Designing a nanobody against a Bifidobacterium VapC toxin

How can a binder cover a largely helical surface where greasy leucine, isoleucine and valine side chains lie beside hydroxyl groups and positively charged arginines? This is the problem posed by the target, a VapC family toxin of a type II toxin-antitoxin system from an unclassified Bifidobacterium.

Target sequence: MIILDTNVVSETFKEDPDSHVAQWLKKQQPSSLRLCSITVAELLYGLRLMPEGRKKRDLSILITRTLLKYNGRTLSFDAASANNYAAIASQRKRAGHNVSIFDTQIAGIAAANHCSIATRNTKDFEDSGLDIINPWEYEG

Starting nanobody (VHH): EVQLVESGGGLVQAGGSLRLFCAASGFTLSDHHFAWLRQAPGKRREWVALILSDGGTDYADSVKDRFTISRDNAKNTVSLQMNSLKPEDTAIYFCARINVLNYDLWGQGTQVTVSS

In silico complex, binder last:
Amino acid sequence: MIILDTNVVSETFKEDPDSHVAQWLKKQQPSSLRLCSITVAELLYGLRLMPEGRKKRDLSILITRTLLKYNGRTLSFDAASANNYAAIASQRKRAGHNVSIFDTQIAGIAAANHCSIATRNTKDFEDSGLDIINPWEYEG
Amino acid sequence: EVQLVESGGGLVQAGGSLRLFCAASGFTLSDHHFAWLRQAPGKRREWVALILSDGGTDYADSVKDRFTISRDNAKNTVSLQMNSLKPEDTAIYFCARINVLNYDLWGQGTQVTVSS
């Protein structure tokens, strides 16, 4: 089970996605991939900030199709996630990291659901106790 | 009561046309996104088309250029115009309201049968 961070999902919206990311995604079983509620919030917020026009309409379609594709495979920030959030946040703070709320919430969800995280920004999850995958570094 | 009711299904010859309707009751259509899905015997339910509240549309490759989804906010209906029908279009067709993450309201479906 692998949670796709927002930057991985957003890469799939591009006309010419990074070839390593595309190859890595093609190798995954679709049933093993997850979104989380934090990514949903980020995508919808970004969409609402866009000016009205063709770009916003086209992105609205892409986001809607993507979220429906992950129906039943989008993980919520629940009580188990909150418990793991507190453990990860305190551990990373003691290790000297800057603790981001959004990234730590994603990590809490991942820990509660026994998931790896796919992300471009692997430093944001250092010392979380999770397996972190960078699809941009995928070698065929 | 909040519901969707499909109509317009039936038997049609290959190459023919059919128009499906989805009537919404208990809520207004204008702020919502909708989809048509279909399920052939022994197969998984598959997405056919969607229409966003702003009028944006998209289609499955198998129906592109043959099917047109539209909405009439004044009549509180979504419709699916199906042209150049093929035997493989035979299925139960469902109208569904899109919530952000899922389909939160379904019609009971209408049968479309395309004979050769």
């Amino acid at each position: 089970m692998i949670i796709l961070d927002t930057n991985v999902v957003s890469e799939t919206f591009k006309e010419d996605p990074d070839s390593h990311v595309a190859q890595w995604l093609k190798k995954q079983q679709p049933s093993s991939l997850r979104l989380c509620s934090i990514t949903v919030a980020e995508l919808l917020y970004g969409l609402r900030l866009m000016p009205e026009g063709r770009k916003k309409r086209d992105l609205s379609i892409l986001i809607t199709r993507t979220l429906l594709k992950y129906n039943g495979r989008t993980l919520s920030f629940d009580a188990a996630s909150a418990n793991n959030y507190a453990a990860i946040a305190s551990q990373r703070k003691r290790a000297g990291h800057n603790v981001s709320i959004f990234d730590t919430q994603i990590a809490g969800i991942a820990a509660a659901n026994h998931c790896s995280i796919a992300t471009r920004n692997t430093k944001d999850f250092e010392d979380s106790g999770l397996d972190i995958i960078n699809p941009w570094e995928y070698e065929g | 009561e909040v519901q969707l009711v499909e109509s317009g299904g039936g038997l049609v010859q290959a190459g023919g046309s059919l128009r499906l309707f989805c009537a919404a009751s208990g809520f207004t259509l204008s702020d919502h996104h909708f989809a048509w899905l279909r399920q052939a015997p022994g197969k998984r339910r598959e997405w056919v088309a969607l229409i966003l509240s702003d009028g944006g549309t998209d289609y499955a490759d198998s129906v592109k250029d043959r099917f047109t989804i539209s909405r009439d906010n004044a009549k509180n209906t979504v419709s699916l115009q199906m042209n150049s029908l093929k035997p493989e279009d035979t299925a139960i067709y469902f109208c569904a309201r899109i919530n952000v993450l899922n389909y939160d309201l379904w019609g009971q479906g209408t049968q479309v049968t395309v004979s050769s």

All structures and binding effects here are computed, not measured. Numbering runs sequentially along each chain rather than by an antibody scheme. Residues belong to the binder unless called the target's, and each candidate is made from, and compared with, the best design so far.

Candidate 1. Problem: G56 in CDR2 grazes target R57 and I61. In CDR3, N102 grazes target L68 and N71, and Y103 rests on that leucine. Are G56→L, N102→D and Y103→W together favourable or unfavourable for binding? Solution: Very unfavourable, the prediction says. No reliable binding arrangement emerges, so contacts cannot show which edit is responsible.

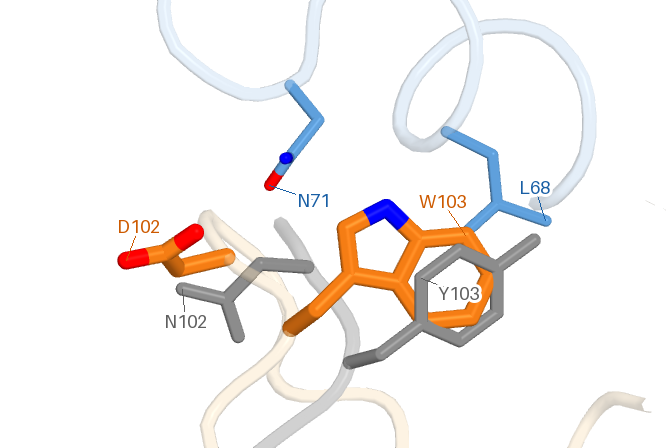
Y103→W and N102→D beside target L68 and N71, with old side chains gray, new ones orange and target residues blue. Dashes in these pictures mark polar contacts in a single prediction; the discussion ignores those that don't recur across predictions.

Candidate 2. Problem: D58 in CDR2 lies against target I61 and forms a salt bridge with target R65, while Y103 meets target L68. Weaker or stronger: the binder with D58→W and Y103→L? Solution: Weaker, as modelled. W58 keeps both neighbours but cannot pair charges, L103 makes no lasting contact, and framework W47 moves from target R65 to L68. Losing the salt bridge and the ring at 103 may both matter.

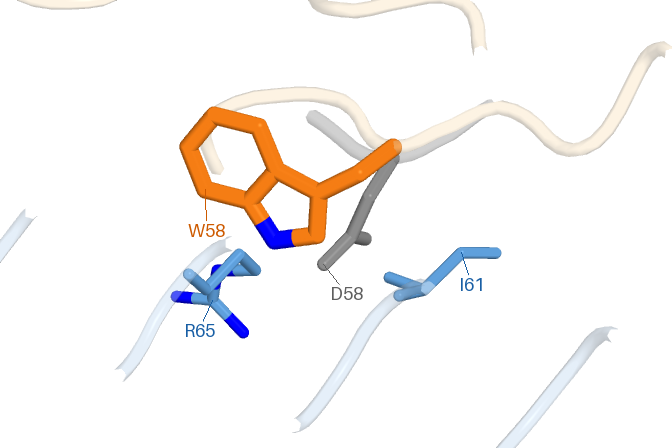
D58→W beside target I61 and R65.

Candidate 3. Problem: L50 in CDR2 leans on target R65, the salt-bridge partner of D58. In which direction do L50→Y and D58→E shift affinity? Solution: Downward; predicted affinity drops sharply. The binder repositions, with Y50 on target L68, E58 disengaged and D54 now pairing with target R65. Keeping a negative charge at 58 seems insufficient when both side chains grow.

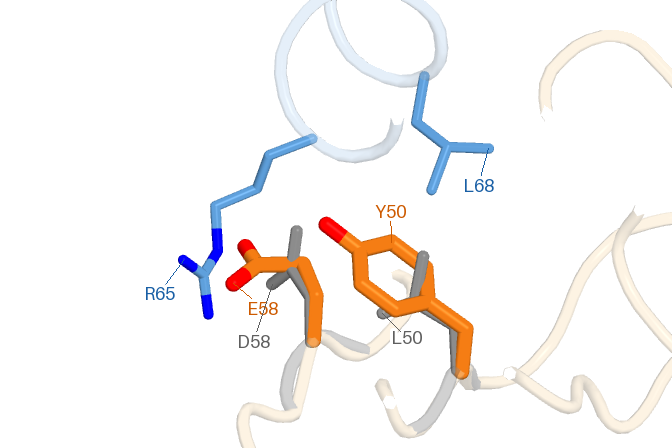
L50→Y and D58→E near target R65 and L68, with the old binder overlaid on the new pose.

Candidate 4. Problem: L101 in CDR3 contacts target V40 and T74, and Y103 contacts target L68. Are L101→Y and Y103→S jointly affinity-enhancing, affinity-reducing or affinity-neutral? Solution: Strongly affinity-reducing in the calculation, with no dependable placement. Serine probably offers the target leucine too little surface, though the bulkier Y101 could contribute.

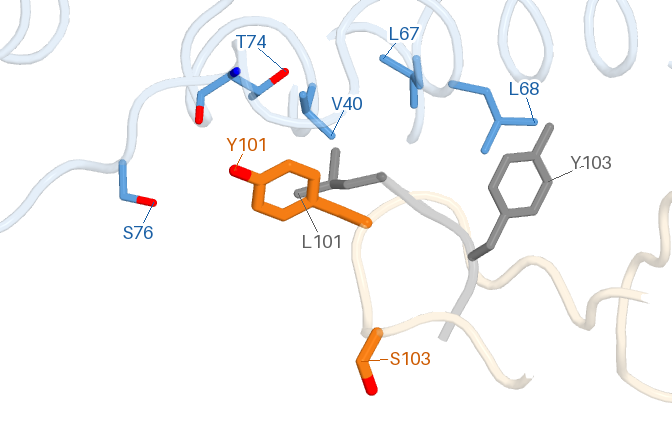
L101→Y and Y103→S overlaid on the earlier pose, near target V40, L68 and T74.

Candidate 5. Problem: L101, N102 and Y103 face target V40, L68, N71 and T74. Is the combination L101→W, N102→F and Y103→I favourable or unfavourable? Solution: Predicted to be highly unfavourable. W101 spreads across target L44, L47, S60, T64 and L67, F102 reaches target V40, and I103 retains target L68. However, the binder shifts, and L52 in CDR2 loses target S60 and T64. The new greasy contacts apparently come at the expense of the existing fit.

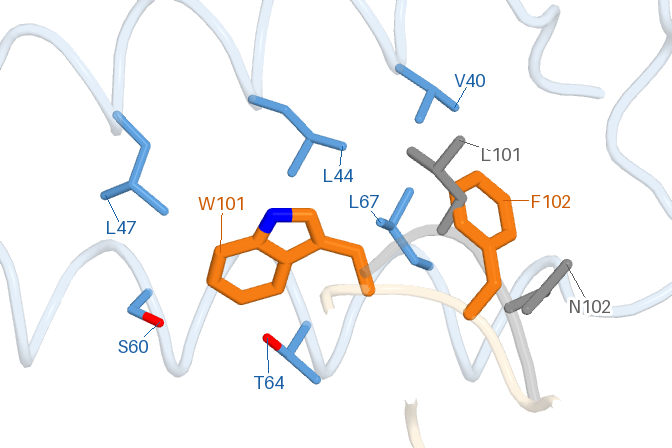
L101→W and N102→F near target V40, L44 and L67, with the old binder overlaid on the new pose.

Candidate 6. Problem: T57 in CDR2 brushes target I61, and I98 in CDR3 sits against target T64 and L68. Weaker or stronger with T57→K and I98→D? Solution: Much weaker, by prediction, and the binder finds no convincing position. Burying a carboxylate against leucine is probably costly, and lysine adds positive charge near an already basic helix.

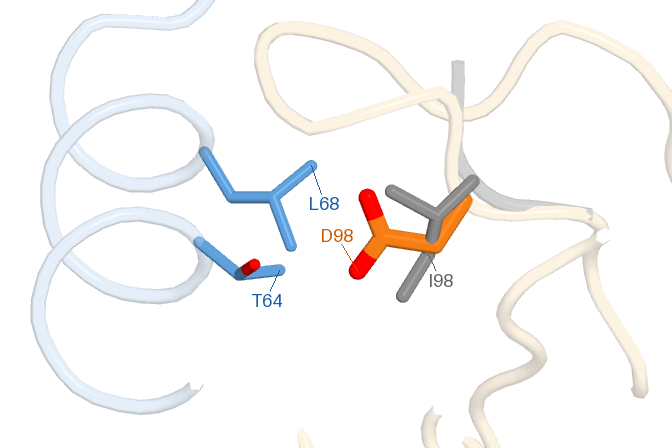
I98→D overlaid on the earlier pose, near target T64 and L68.

Candidate 7. Problem: G56 skims target R57 and I61, while V100 in CDR3 meets target L44. Which way do G56→D and V100→I move affinity? Solution: Steeply downward in the model. Although aspartate might seem suited to a nearby arginine and isoleucine adds just one carbon, no trustworthy complex forms. The contacts leave this unexplained.

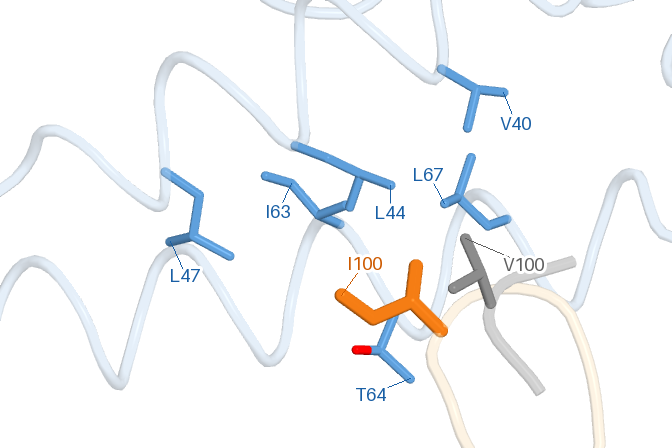
V100→I near target V40, L44 and L67.

Candidate 8. Problem: T57 brushes target I61, L101 covers target V40 and T74, and Y103 covers target L68. Do T57→S, L101→V and Y103→G enhance, reduce or preserve affinity? Solution: They greatly reduce computed affinity and leave the binder's position uncertain. All three side chains shrink, which plausibly removes packing surface, and glycine may also loosen CDR3.

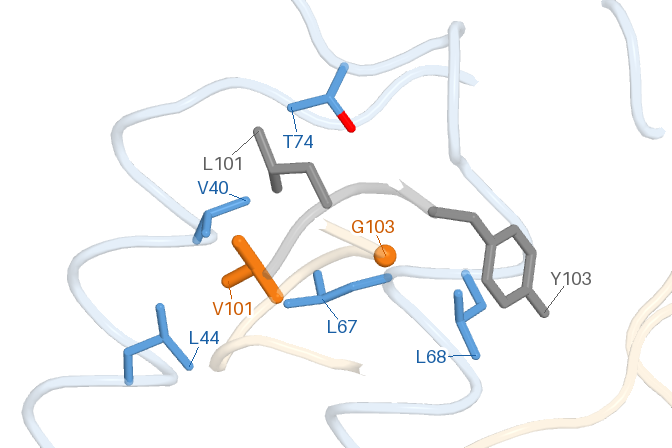
L101→V and Y103→G near target V40, L68 and T74.

Candidate 9. Problem: In CDR2, D54 only just reaches target R57, and G56 skims target R57 and I61. State whether D54→N with G56→A is favourable or unfavourable. Solution: Favourable, as predicted, and both edits carry forward. N54 hydrogen-bonds to target S60, while A56 settles against target R57 and I61. An amide suits a hydroxyl partner and a methyl can fill a small gap, so either edit or both may help.

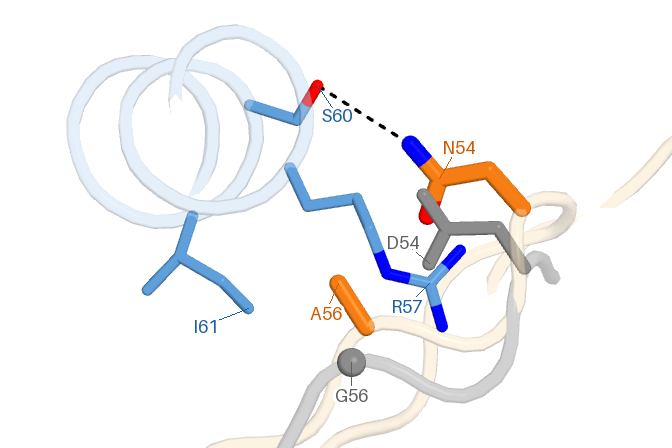
G56→A and D54→N beside target R57, S60 and I61.

Candidate 10. Problem: L101 now touches target V40, L67 and T74, and N102 grazes target L68 and N71. Weaker or stronger: the binder with L101→D and N102→R? Solution: Stronger in the model, so both edits join the best design so far. D101 keeps only target L67, and R102 stays in light contact with the same neighbours. These contacts do not account for the gain.

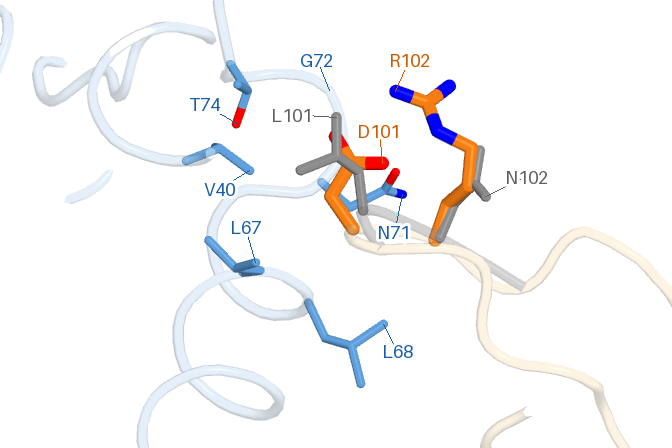
L101→D and N102→R near target V40, L67, L68, N71 and T74.

Candidate 11. Problem: N54 hydrogen-bonds to target S60, T57 brushes target I61, and Y103 rests on target L68. Predict how N54→W, T57→Y and Y103→I shift affinity. Solution: Downward; a large drop is expected. W54 touches target S60 without the hydrogen bond, Y57 stays peripheral, and I103 trades its packing for a backbone hydrogen bond to target N71. I98 also loses target T64. The replacement contacts seem poor compensation.

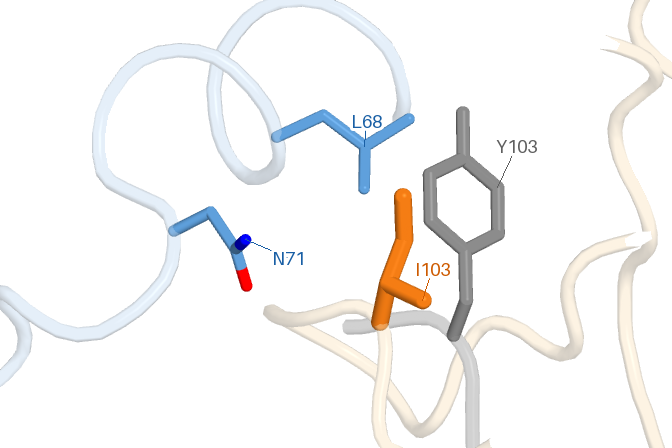
Y103→I beside target L68 and N71.

Candidate 12. Problem: L52 nestles among target S60, I61 and T64, A56 meets target R57 and I61, and I98 meets target T64 and L68. Are L52→K, A56→R and I98→D collectively affinity-enhancing, affinity-reducing or neutral? Solution: Severely affinity-reducing, by computation, with no credible docked arrangement. Each edit puts charge where a nonpolar side chain packs, probably at a desolvation cost, and R56 may repel target R57.

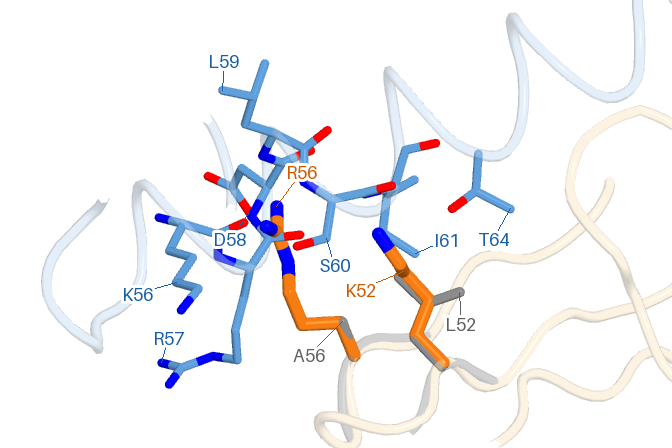
L52→K and A56→R overlaid on the earlier pose, near target R57, S60, I61 and T64.

Candidate 13. Problem: L52 spans target S60, I61 and T64, and D101 touches target L67. Are L52→T and D101→I favourable or unfavourable together? Solution: Markedly unfavourable for predicted binding. I101 keeps target L67, but T52 loses target T64, which H33 in CDR1 now contacts. Threonine may be too short and polar here, although its effect is not isolated.

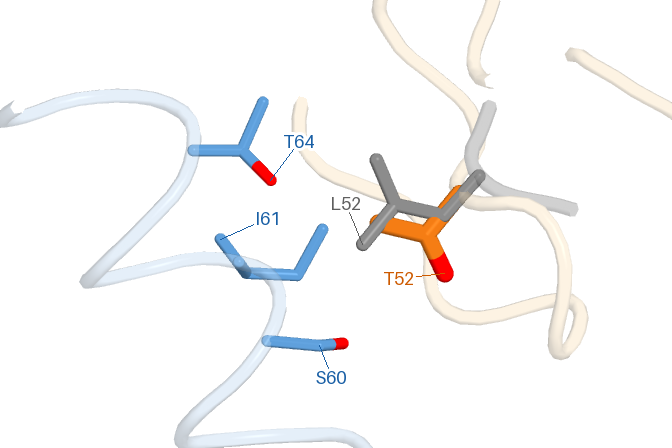
L52→T beside target S60, I61 and T64.

Candidate 14. Problem: T57 brushes target I61, N99 in CDR3 has no persistent target partner, and Y103 rests on target L68. Weaker or stronger with T57→I, N99→F and Y103→F? Solution: Stronger, as computed, and all three edits are kept. F103 still covers target L68, suggesting that the tyrosine hydroxyl is dispensable. I57 remains marginal, F99 gains no partner and L50 loses target R65, so the contacts leave the source of the improvement unclear.

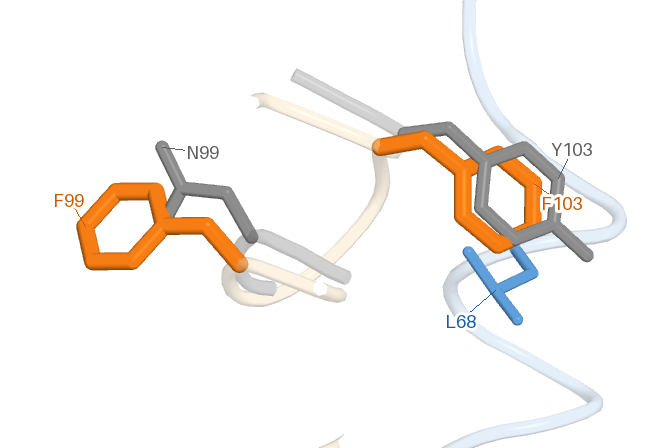
Y103→F and N99→F, shown with target L68.

Candidate 15. Problem: H33 has no stable target contact, while D58 touches target I61 and pairs with target R65. In which direction do H33→W and D58→Y move affinity? Solution: Far downward, the model predicts. W33 gains target T64 as L52 loses it. Y58 lies against target I61 and R65 and hydrogen-bonds to the arginine, but a neutral hydroxyl may be a poor substitute for a salt bridge.

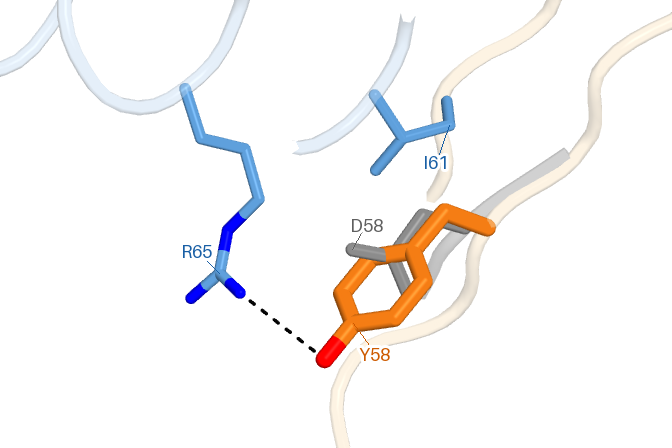
D58→Y beside target I61 and R65.

Candidate 16. Problem: L52 contacts target S60, I61 and T64, V100 now only skims target V40, L44 and L67, and R102 grazes target L68 and N71. Do L52→I, V100→I and R102→Y enhance, reduce or preserve affinity? Solution: They sharply reduce predicted affinity. Each new residue keeps the same neighbours, so the contacts offer no explanation. Side-chain shape or the lost charge could be involved.

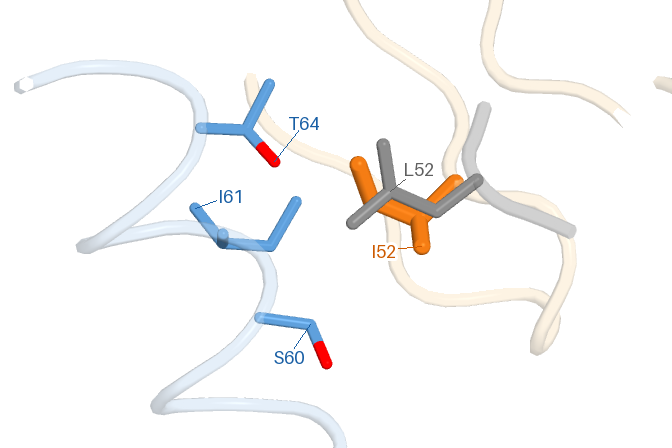
L52→I beside target S60, I61 and T64.

Candidate 17. Problem: L52 lies across target S60, I61 and T64, and D101 meets target L67. State whether L52→H with D101→T is favourable or unfavourable. Solution: Unfavourable in the prediction. T101 adds contact with target T74, but H52 retains only target S60. A flat, polar ring probably follows this helix less well than leucine does.

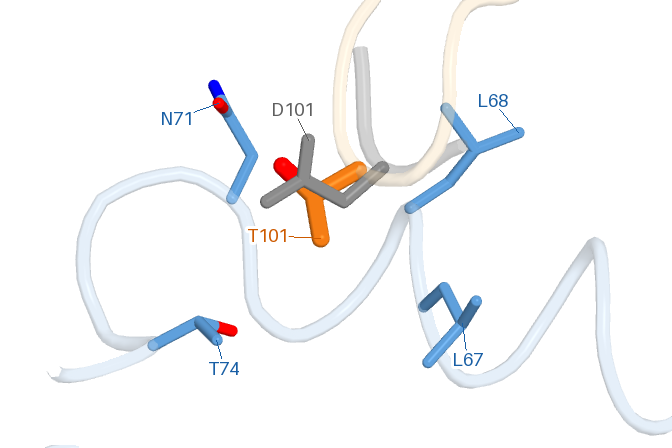
D101→T near target L67 and T74.

The best design overall is candidate 14, carrying D54→N, G56→A, T57→I, N99→F, L101→D, N102→R and Y103→F. It is predicted to bind far better than the starting nanobody, with a confidently modelled interface.

Final sequence: EVQLVESGGGLVQAGGSLRLFCAASGFTLSDHHFAWLRQAPGKRREWVALILSNGAIDYADSVKDRFTISRDNAKNTVSLQMNSLKPEDTAIYFCARIFVDRFDLWGQGTQVTVSS

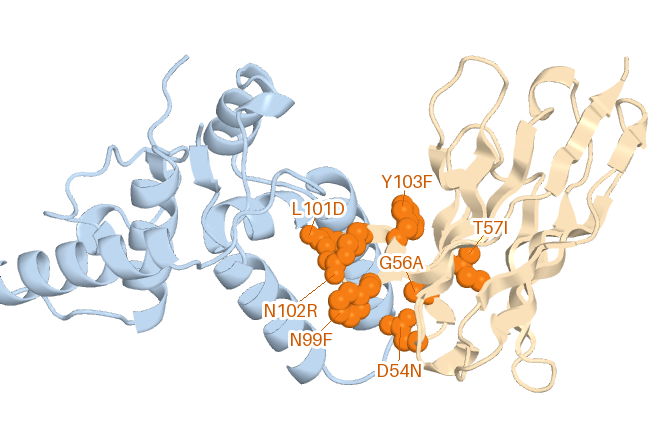
The final complex, with the target pale blue, the binder pale orange and side chains that differ from the start as orange spheres.

What does this target want from a binder? The predictions favour a close fit along the helix bearing target R57 to L68. CDR2 supplies leucine at 52 across target S60, I61 and T64, a hydrogen-bonding amide at 54, and a small alanine at 56. Aspartate at 58 pairs with target R65, which framework W47 also covers. CDR3 supplies nonpolar I98 against target T64 and L68, and a phenyl ring at 103 on that same leucine. Position 101 meets target L67 but need not be hydrophobic.

The predictions discourage replacing L52 or D58, putting charge at 98, placing large or charged side chains at 56, and straying from phenylalanine or tyrosine at 103. Because every candidate combines edits, these preferences for individual positions remain inferences.